# Reading a nanobody interface on Dph3

Our target is diphthamide biosynthesis protein 3, or Dph3, a small, acidic protein from the fungal group Dikarya.

Here is its sequence: MGAYYDEIEIEDMAWDADKGVYHYPCPCGDRFEISRKQLANYEDLATCPSCSLIIRVVYDPLDFEDEEEEEEESVSSSESDDEPFEDAMEKLTLNGSD

The binder is a nanobody of 123 residues, and it starts out like this: DVQLVESGGGLVQPGGSLRLSCAASGFTYEATDESWFRQAPGKEREFIGAILVIRGITYYADSEKGRFTISRDNSKNTLYLQMNSLRPEDTAVYYCAAIAENPYYRNEFTDYWGQGTLVTVSS

Numbering runs sequentially along each chain, without an antibody scheme. The site centres on the target's Y24 to G29, a stretch containing two prolines and two cysteines. It also takes in the target's Y5 and D6, a loop from C51 to L53, and an acidic patch of E9, E11 and D12.

At the start, the binder's F37, F47, A50, I99 and F109 gather around the central stretch. Its D33 and L52 hold target Y5, while its R106 reaches the acidic patch. Every structure and binding change you will meet is computed, with nothing measured at the bench. Each round makes one or more swaps in the best design so far, which we call the baseline.

## Around the target's prolines

We begin with D111W, in CDR3. The predicted binding call against the target is a gain. The aspartate has no lasting partner, whereas the tryptophan lies against target P25, C26, P27 and G29. A broad aromatic ring suits proline and glycine surfaces, and that packing apparently outweighs the loss of binder R106's salt bridges to target E9 and D12. W111 joins the baseline.

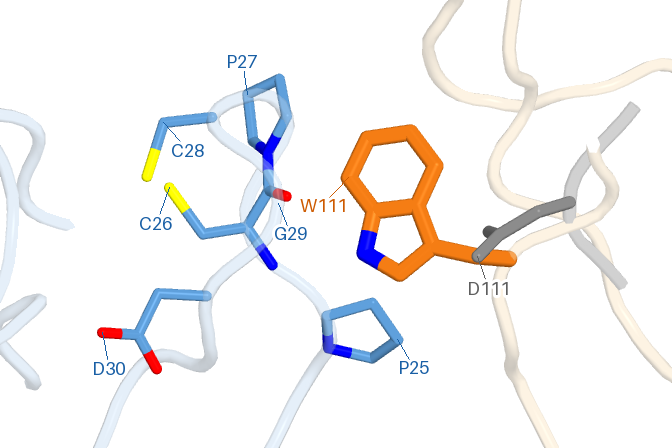
D111W beside target P25 to D30, with the old side chain in gray, the new one in orange and target residues in blue. In every panel, a dashed line is a polar contact in that particular model; some don't hold up in repeat predictions, and the text doesn't count them.

Next we try S35L, in CDR1, and modelled binding drops sharply. The serine makes a hydrogen bond to the backbone of target P27. With leucine, the binder cannot be placed reliably, so we can only infer the cause: the hydroxyl is gone, and the larger side chain may not fit. We keep serine.

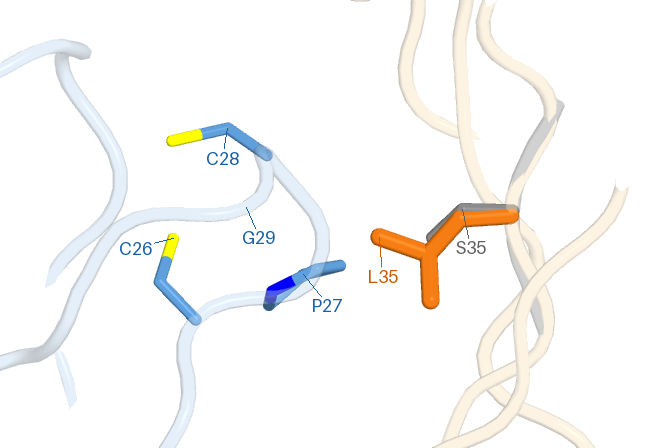
S35L laid onto the earlier pose, near target C26, P27, C28 and G29.

Following I99F, in CDR3, the binder is expected to hold the target far less tightly. Isoleucine rests against target P25 and P27, while the phenylalanine variant has no trustworthy arrangement. Aromatic rings often pair well with proline, but this spot may demand a particular shape. Isoleucine stays.

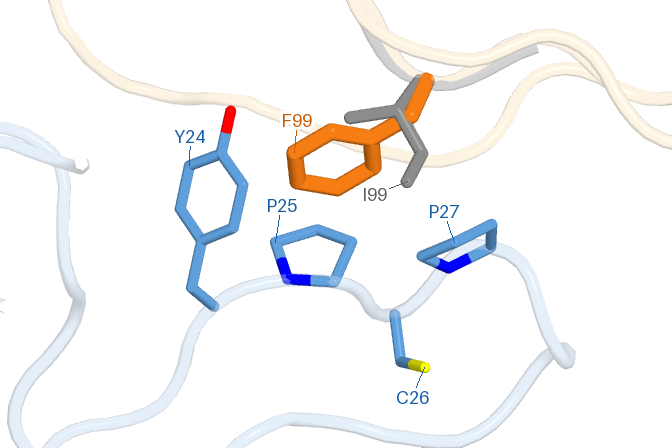
I99F superimposed on the earlier pose, with target Y24 to P27.

## The target's tyrosines, Y5 and Y24

Put simply, D33S+R55K makes the binder stick much less tightly in the prediction. In CDR2, lysine preserves the arginine's salt bridge to target D6. In CDR1, serine only grazes target Y5 and P27, losing the aspartate's hydrogen bond to Y5, and binder L52's backbone bond to Y5 goes too. That points toward position 33, though this round cannot separate the swaps. Neither is kept.

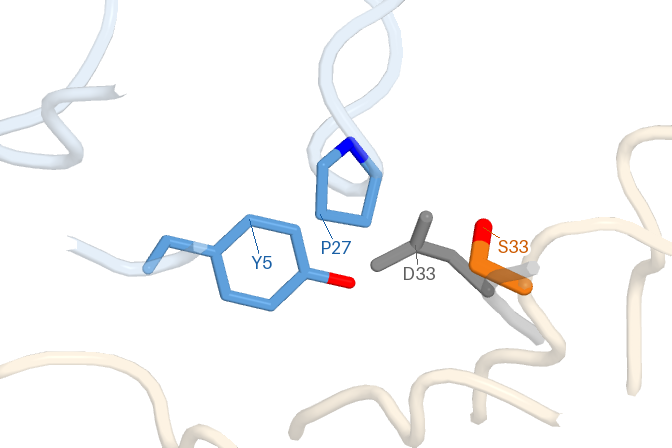
D33S with target Y5 and P27.

Now the binder is changed by F109Y, in CDR3, with essentially no net effect on computed binding. Both rings touch target Y24 and P25, and tyrosine trades packing against target D12 for a hydrogen bond to its backbone. Binder R106 regains its salt bridges, while binder I99 loses target P27. These shifts may cancel, and the baseline stands.

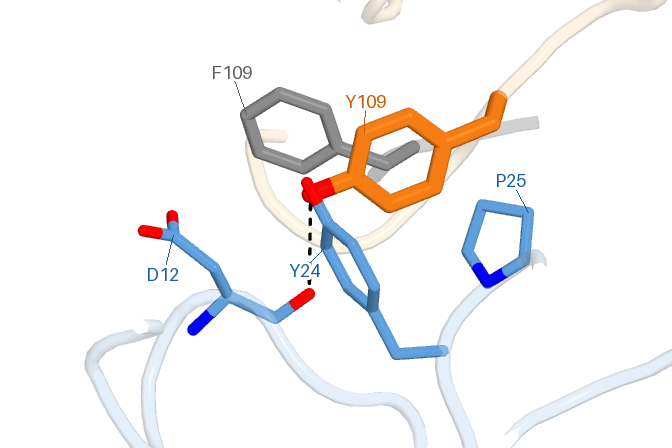
F109Y with target D12, Y24 and P25.

For L52Y, in CDR2, the predicted call is a large loss. Tyrosine keeps leucine's backbone hydrogen bond to target Y5 and its packing against Y5 and D6, even adding a hydrogen bond to D6. Farther away, binder N107 lets go of target E11 and D12, but the local contacts do not explain the fall. We stay with leucine.

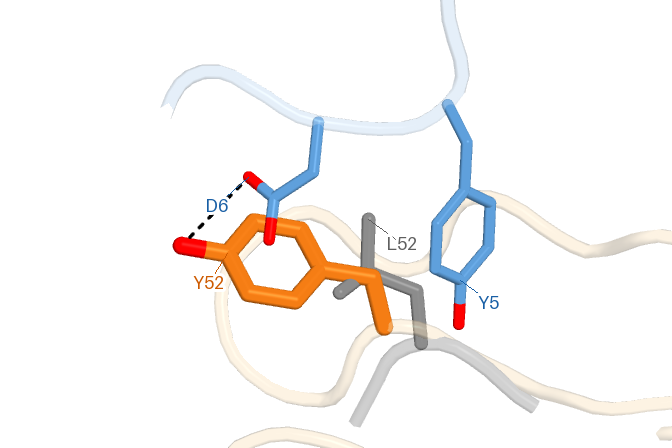
L52Y with target Y5 and D6.

## The central stretch and its neighbours

We try I99T+N107S, both in CDR3, and binding falls steeply, per the model. In the baseline, I99 covers the target's P25 and P27, and N107 touches target E11 and hydrogen-bonds to D12. The variant gives no dependable structure. Either a polar threonine against the prolines or the serine's shorter reach could be responsible, and we drop both.

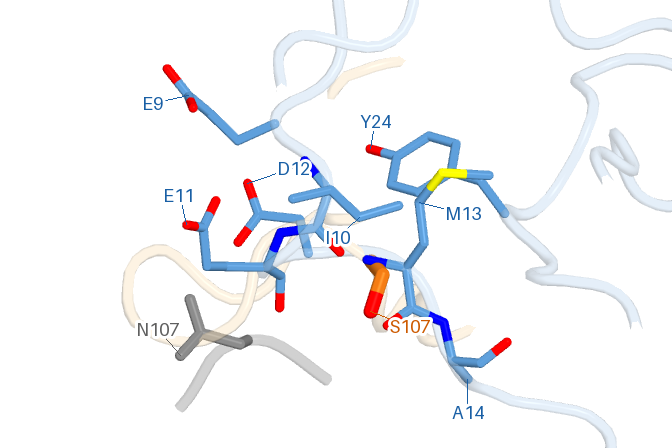
N107S laid onto the earlier pose, beside target E9 to A14 and Y24.

After A50M, in CDR2, the predicted grip is far weaker. Alanine's methyl group sits directly against target P27. There is probably no room for a long methionine, although the variant's placement is too uncertain to show a clash. Alanine remains.

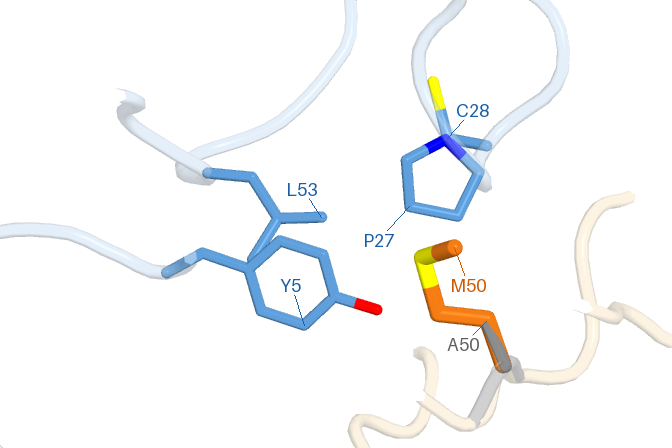
A50M overlaid on the earlier pose, with target Y5, P27, C28 and L53.

In short, I99V makes the modelled binder stick far less tightly. Valine is just one carbon smaller than the isoleucine that meets target P25 and P27, yet no convincing complex emerges. With larger and smaller replacements both faring badly, a close fit seems to matter here, and we keep I99.

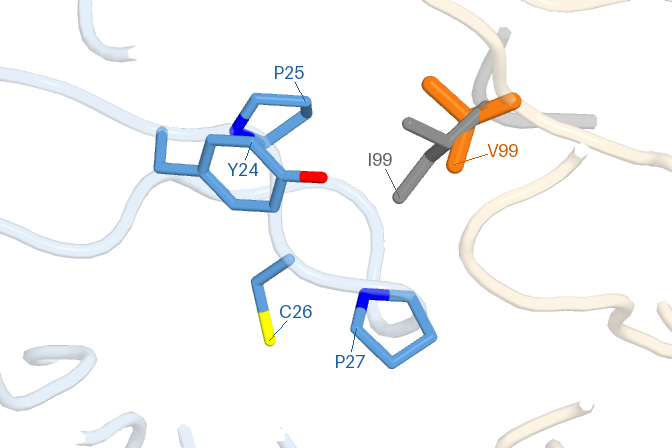
I99V with target Y24, P25, C26 and P27.

The next swap is F109W, and predicted binding comes out about level. Tryptophan retains phenylalanine's contacts with target D12, Y24 and P25 and spreads onto M13 and A14. This position seems to accept various aromatic rings without rewarding extra area, so the baseline keeps F109.

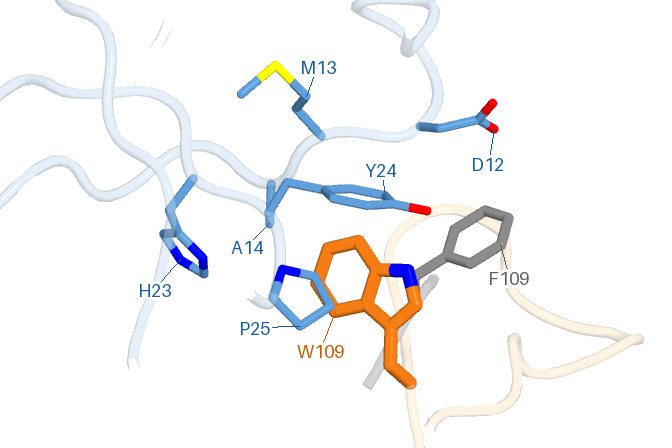
F109W with target D12 to A14 and H23 to P25.

## The edge at target Y5 and D6

The computed call for L52W is a loss. Like leucine, tryptophan leans on target Y5 and D6, but the backbone hydrogen bond to Y5 disappears. That cannot be the whole story, since tyrosine keeps the bond and fares worse. Both rings cost binder N107 its contacts with target E11 and D12, so bulk here may shift the whole binder. Leucine stays.

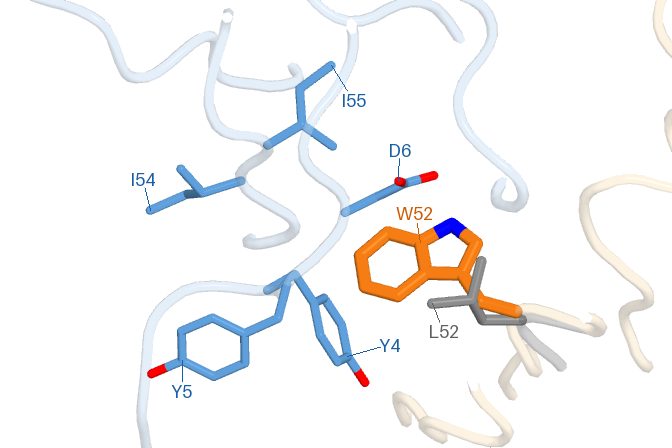
L52W with the target's Y4, Y5, D6, I54 and I55.

We try D33V, and modelled binding drops a long way. The swap removes a negative charge close to target D6, but valine, which touches target P27, cannot replace the hydrogen bond to Y5. As in the serine variant, binder L52 also loses its backbone bond to Y5. The aspartate probably anchors this edge, and we retain it.

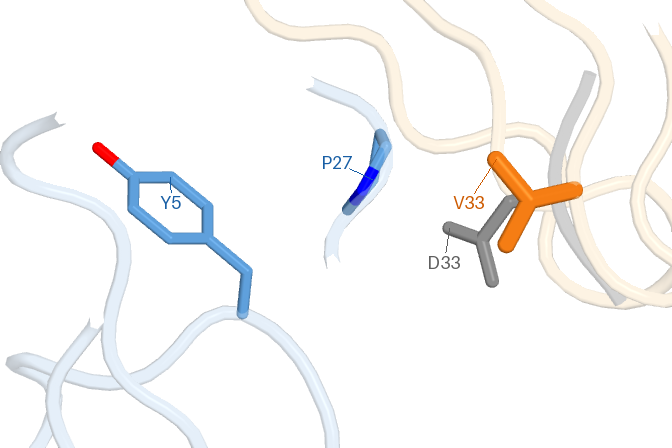
D33V beside target Y5 and P27.

## The acidic patch and the periphery

Following E101R, in CDR3, the binder is predicted to bind more tightly. The glutamate has no stable contact in the baseline, and in several other variants it sits near the like charge of target D12. Arginine forms a salt bridge with that residue, and binder R106 recovers its bridge to target E9. Other contacts shift too, but matching the target's charge is the likely benefit. R101 is carried forward.

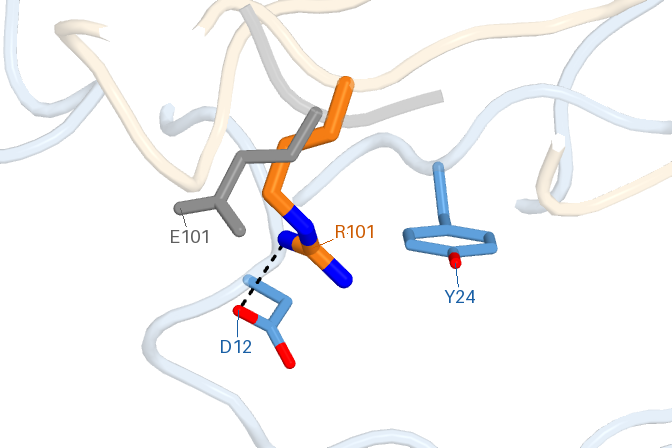
E101R with target D12 and Y24.

Put simply, N107Y loosens the predicted hold. In the new baseline, the asparagine lies against target D12 and M13, whereas tyrosine meets E11, D12 and A14. Binder Y59 also loses touch with target C51. These contacts offer no clear reason for the decline, and we keep asparagine.

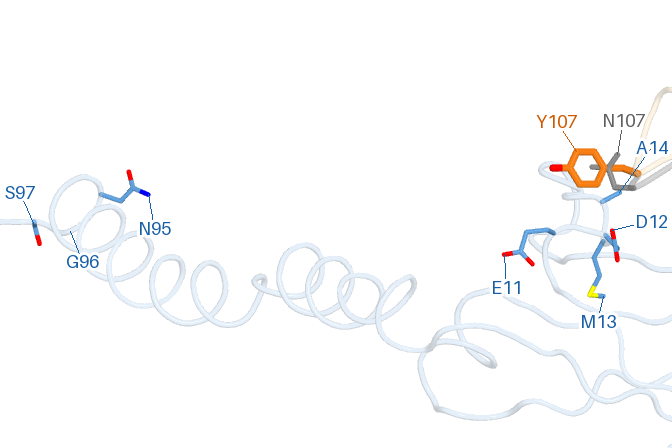
N107Y with target E11 to A14 and N95 to S97.

The binder is changed by A31I+I54S, in CDR1 and CDR2 respectively, and what follows is enhanced computed binding. Neither position has a steady contact with the target, before or after. An effect on loop shape is conceivable, but the contacts are silent, and neither swap can take the credit alone. Both enter the baseline.

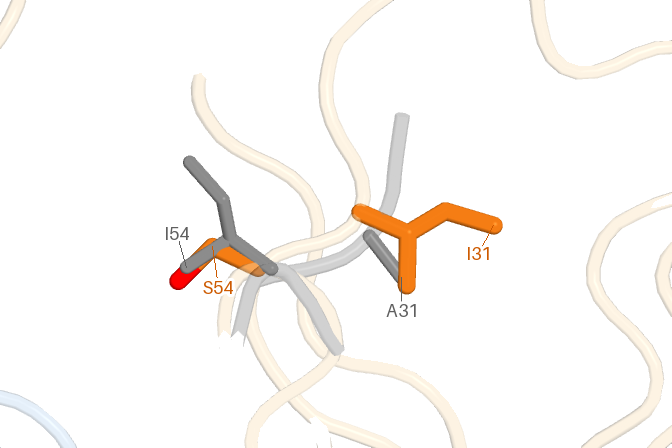
A31I+I54S, with the old binder laid onto the new pose and no target residue near enough to draw.

For R106A+T110Q, both in CDR3, the predicted call is a loss. Arginine bridges to target E9 and D12 and rests on E11, while alanine merely brushes E11 and D12. Position 110 has no regular partner in either form. The missing salt bridges are the likelier cause, though the swaps are not tested apart. We keep neither.

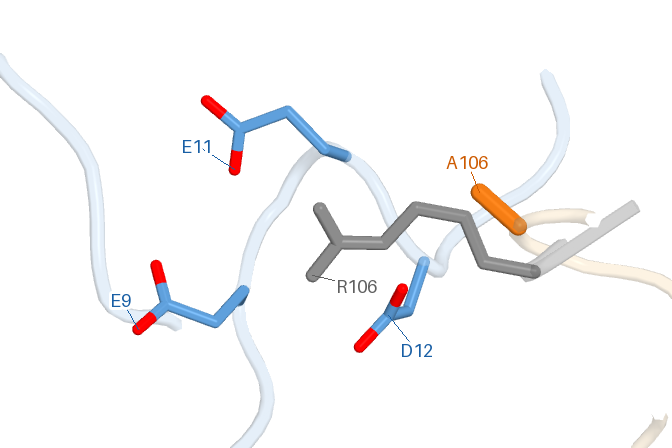
R106A with target E9, E11 and D12.

We try R101G+F109N, and binding falls heavily, per the model. Glycine gives up the salt bridge to target D12, asparagine gives up the ring's packing against target Y24 and P25, and neither finds a lasting substitute. Both losses plausibly contribute, in shares we cannot tell. The baseline is unchanged.

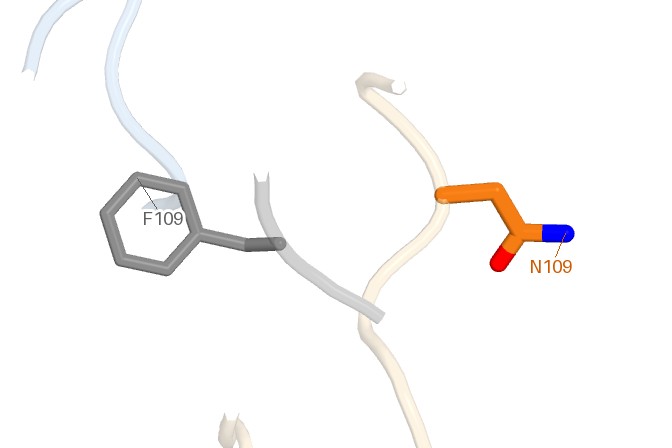
F109N, with the old binder laid onto the new pose and no target residue within drawing range.

## The whole interface

The best design carries A31I+I54S+E101R+D111W. Its modelled interface is confident, and its predicted binding is far better than the starting design's.

Here is its sequence: DVQLVESGGGLVQPGGSLRLSCAASGFTYEITDESWFRQAPGKEREFIGAILVSRGITYYADSEKGRFTISRDNSKNTLYLQMNSLRPEDTAVYYCAAIARNPYYRNEFTWYWGQGTLVTVSS

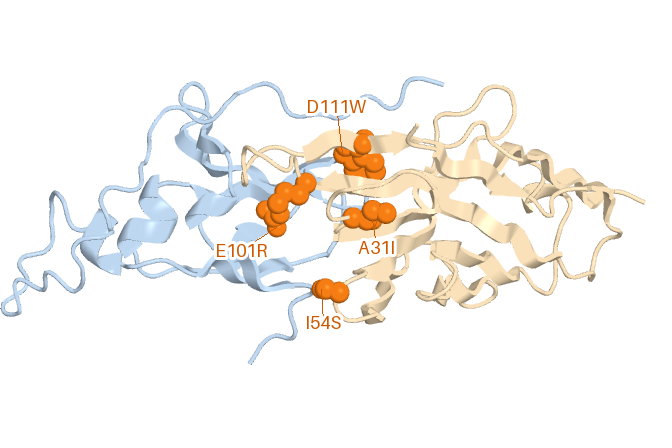
The final complex, with the target in pale blue, the binder in pale orange and side chains that differ from the start as orange spheres.

So what does this target want? Around its P25 to G29, the predictions favor a closely fitted, largely hydrophobic binder surface: isoleucine at 99, a small alanine at 50, a hydrogen-bonding serine at 35 and a broad tryptophan at 111. Against target Y24 and P25, binder position 109 does about equally well with phenylalanine, tyrosine or tryptophan. The binder's F37 and F47 cover target C28, and its Y59 and D62 bond to target S52, though none of these is varied here.

At target Y5, the predictions favor a hydrogen-bonding aspartate at binder position 33 and leucine at 52. Facing the acidic patch, they favor arginines at 101 and 106, and asparagine over tyrosine at 107. They advise against adding bulk at 35, 50 or 52, resizing 99, or stripping away the side chains that bond to the target's Y5 and D12.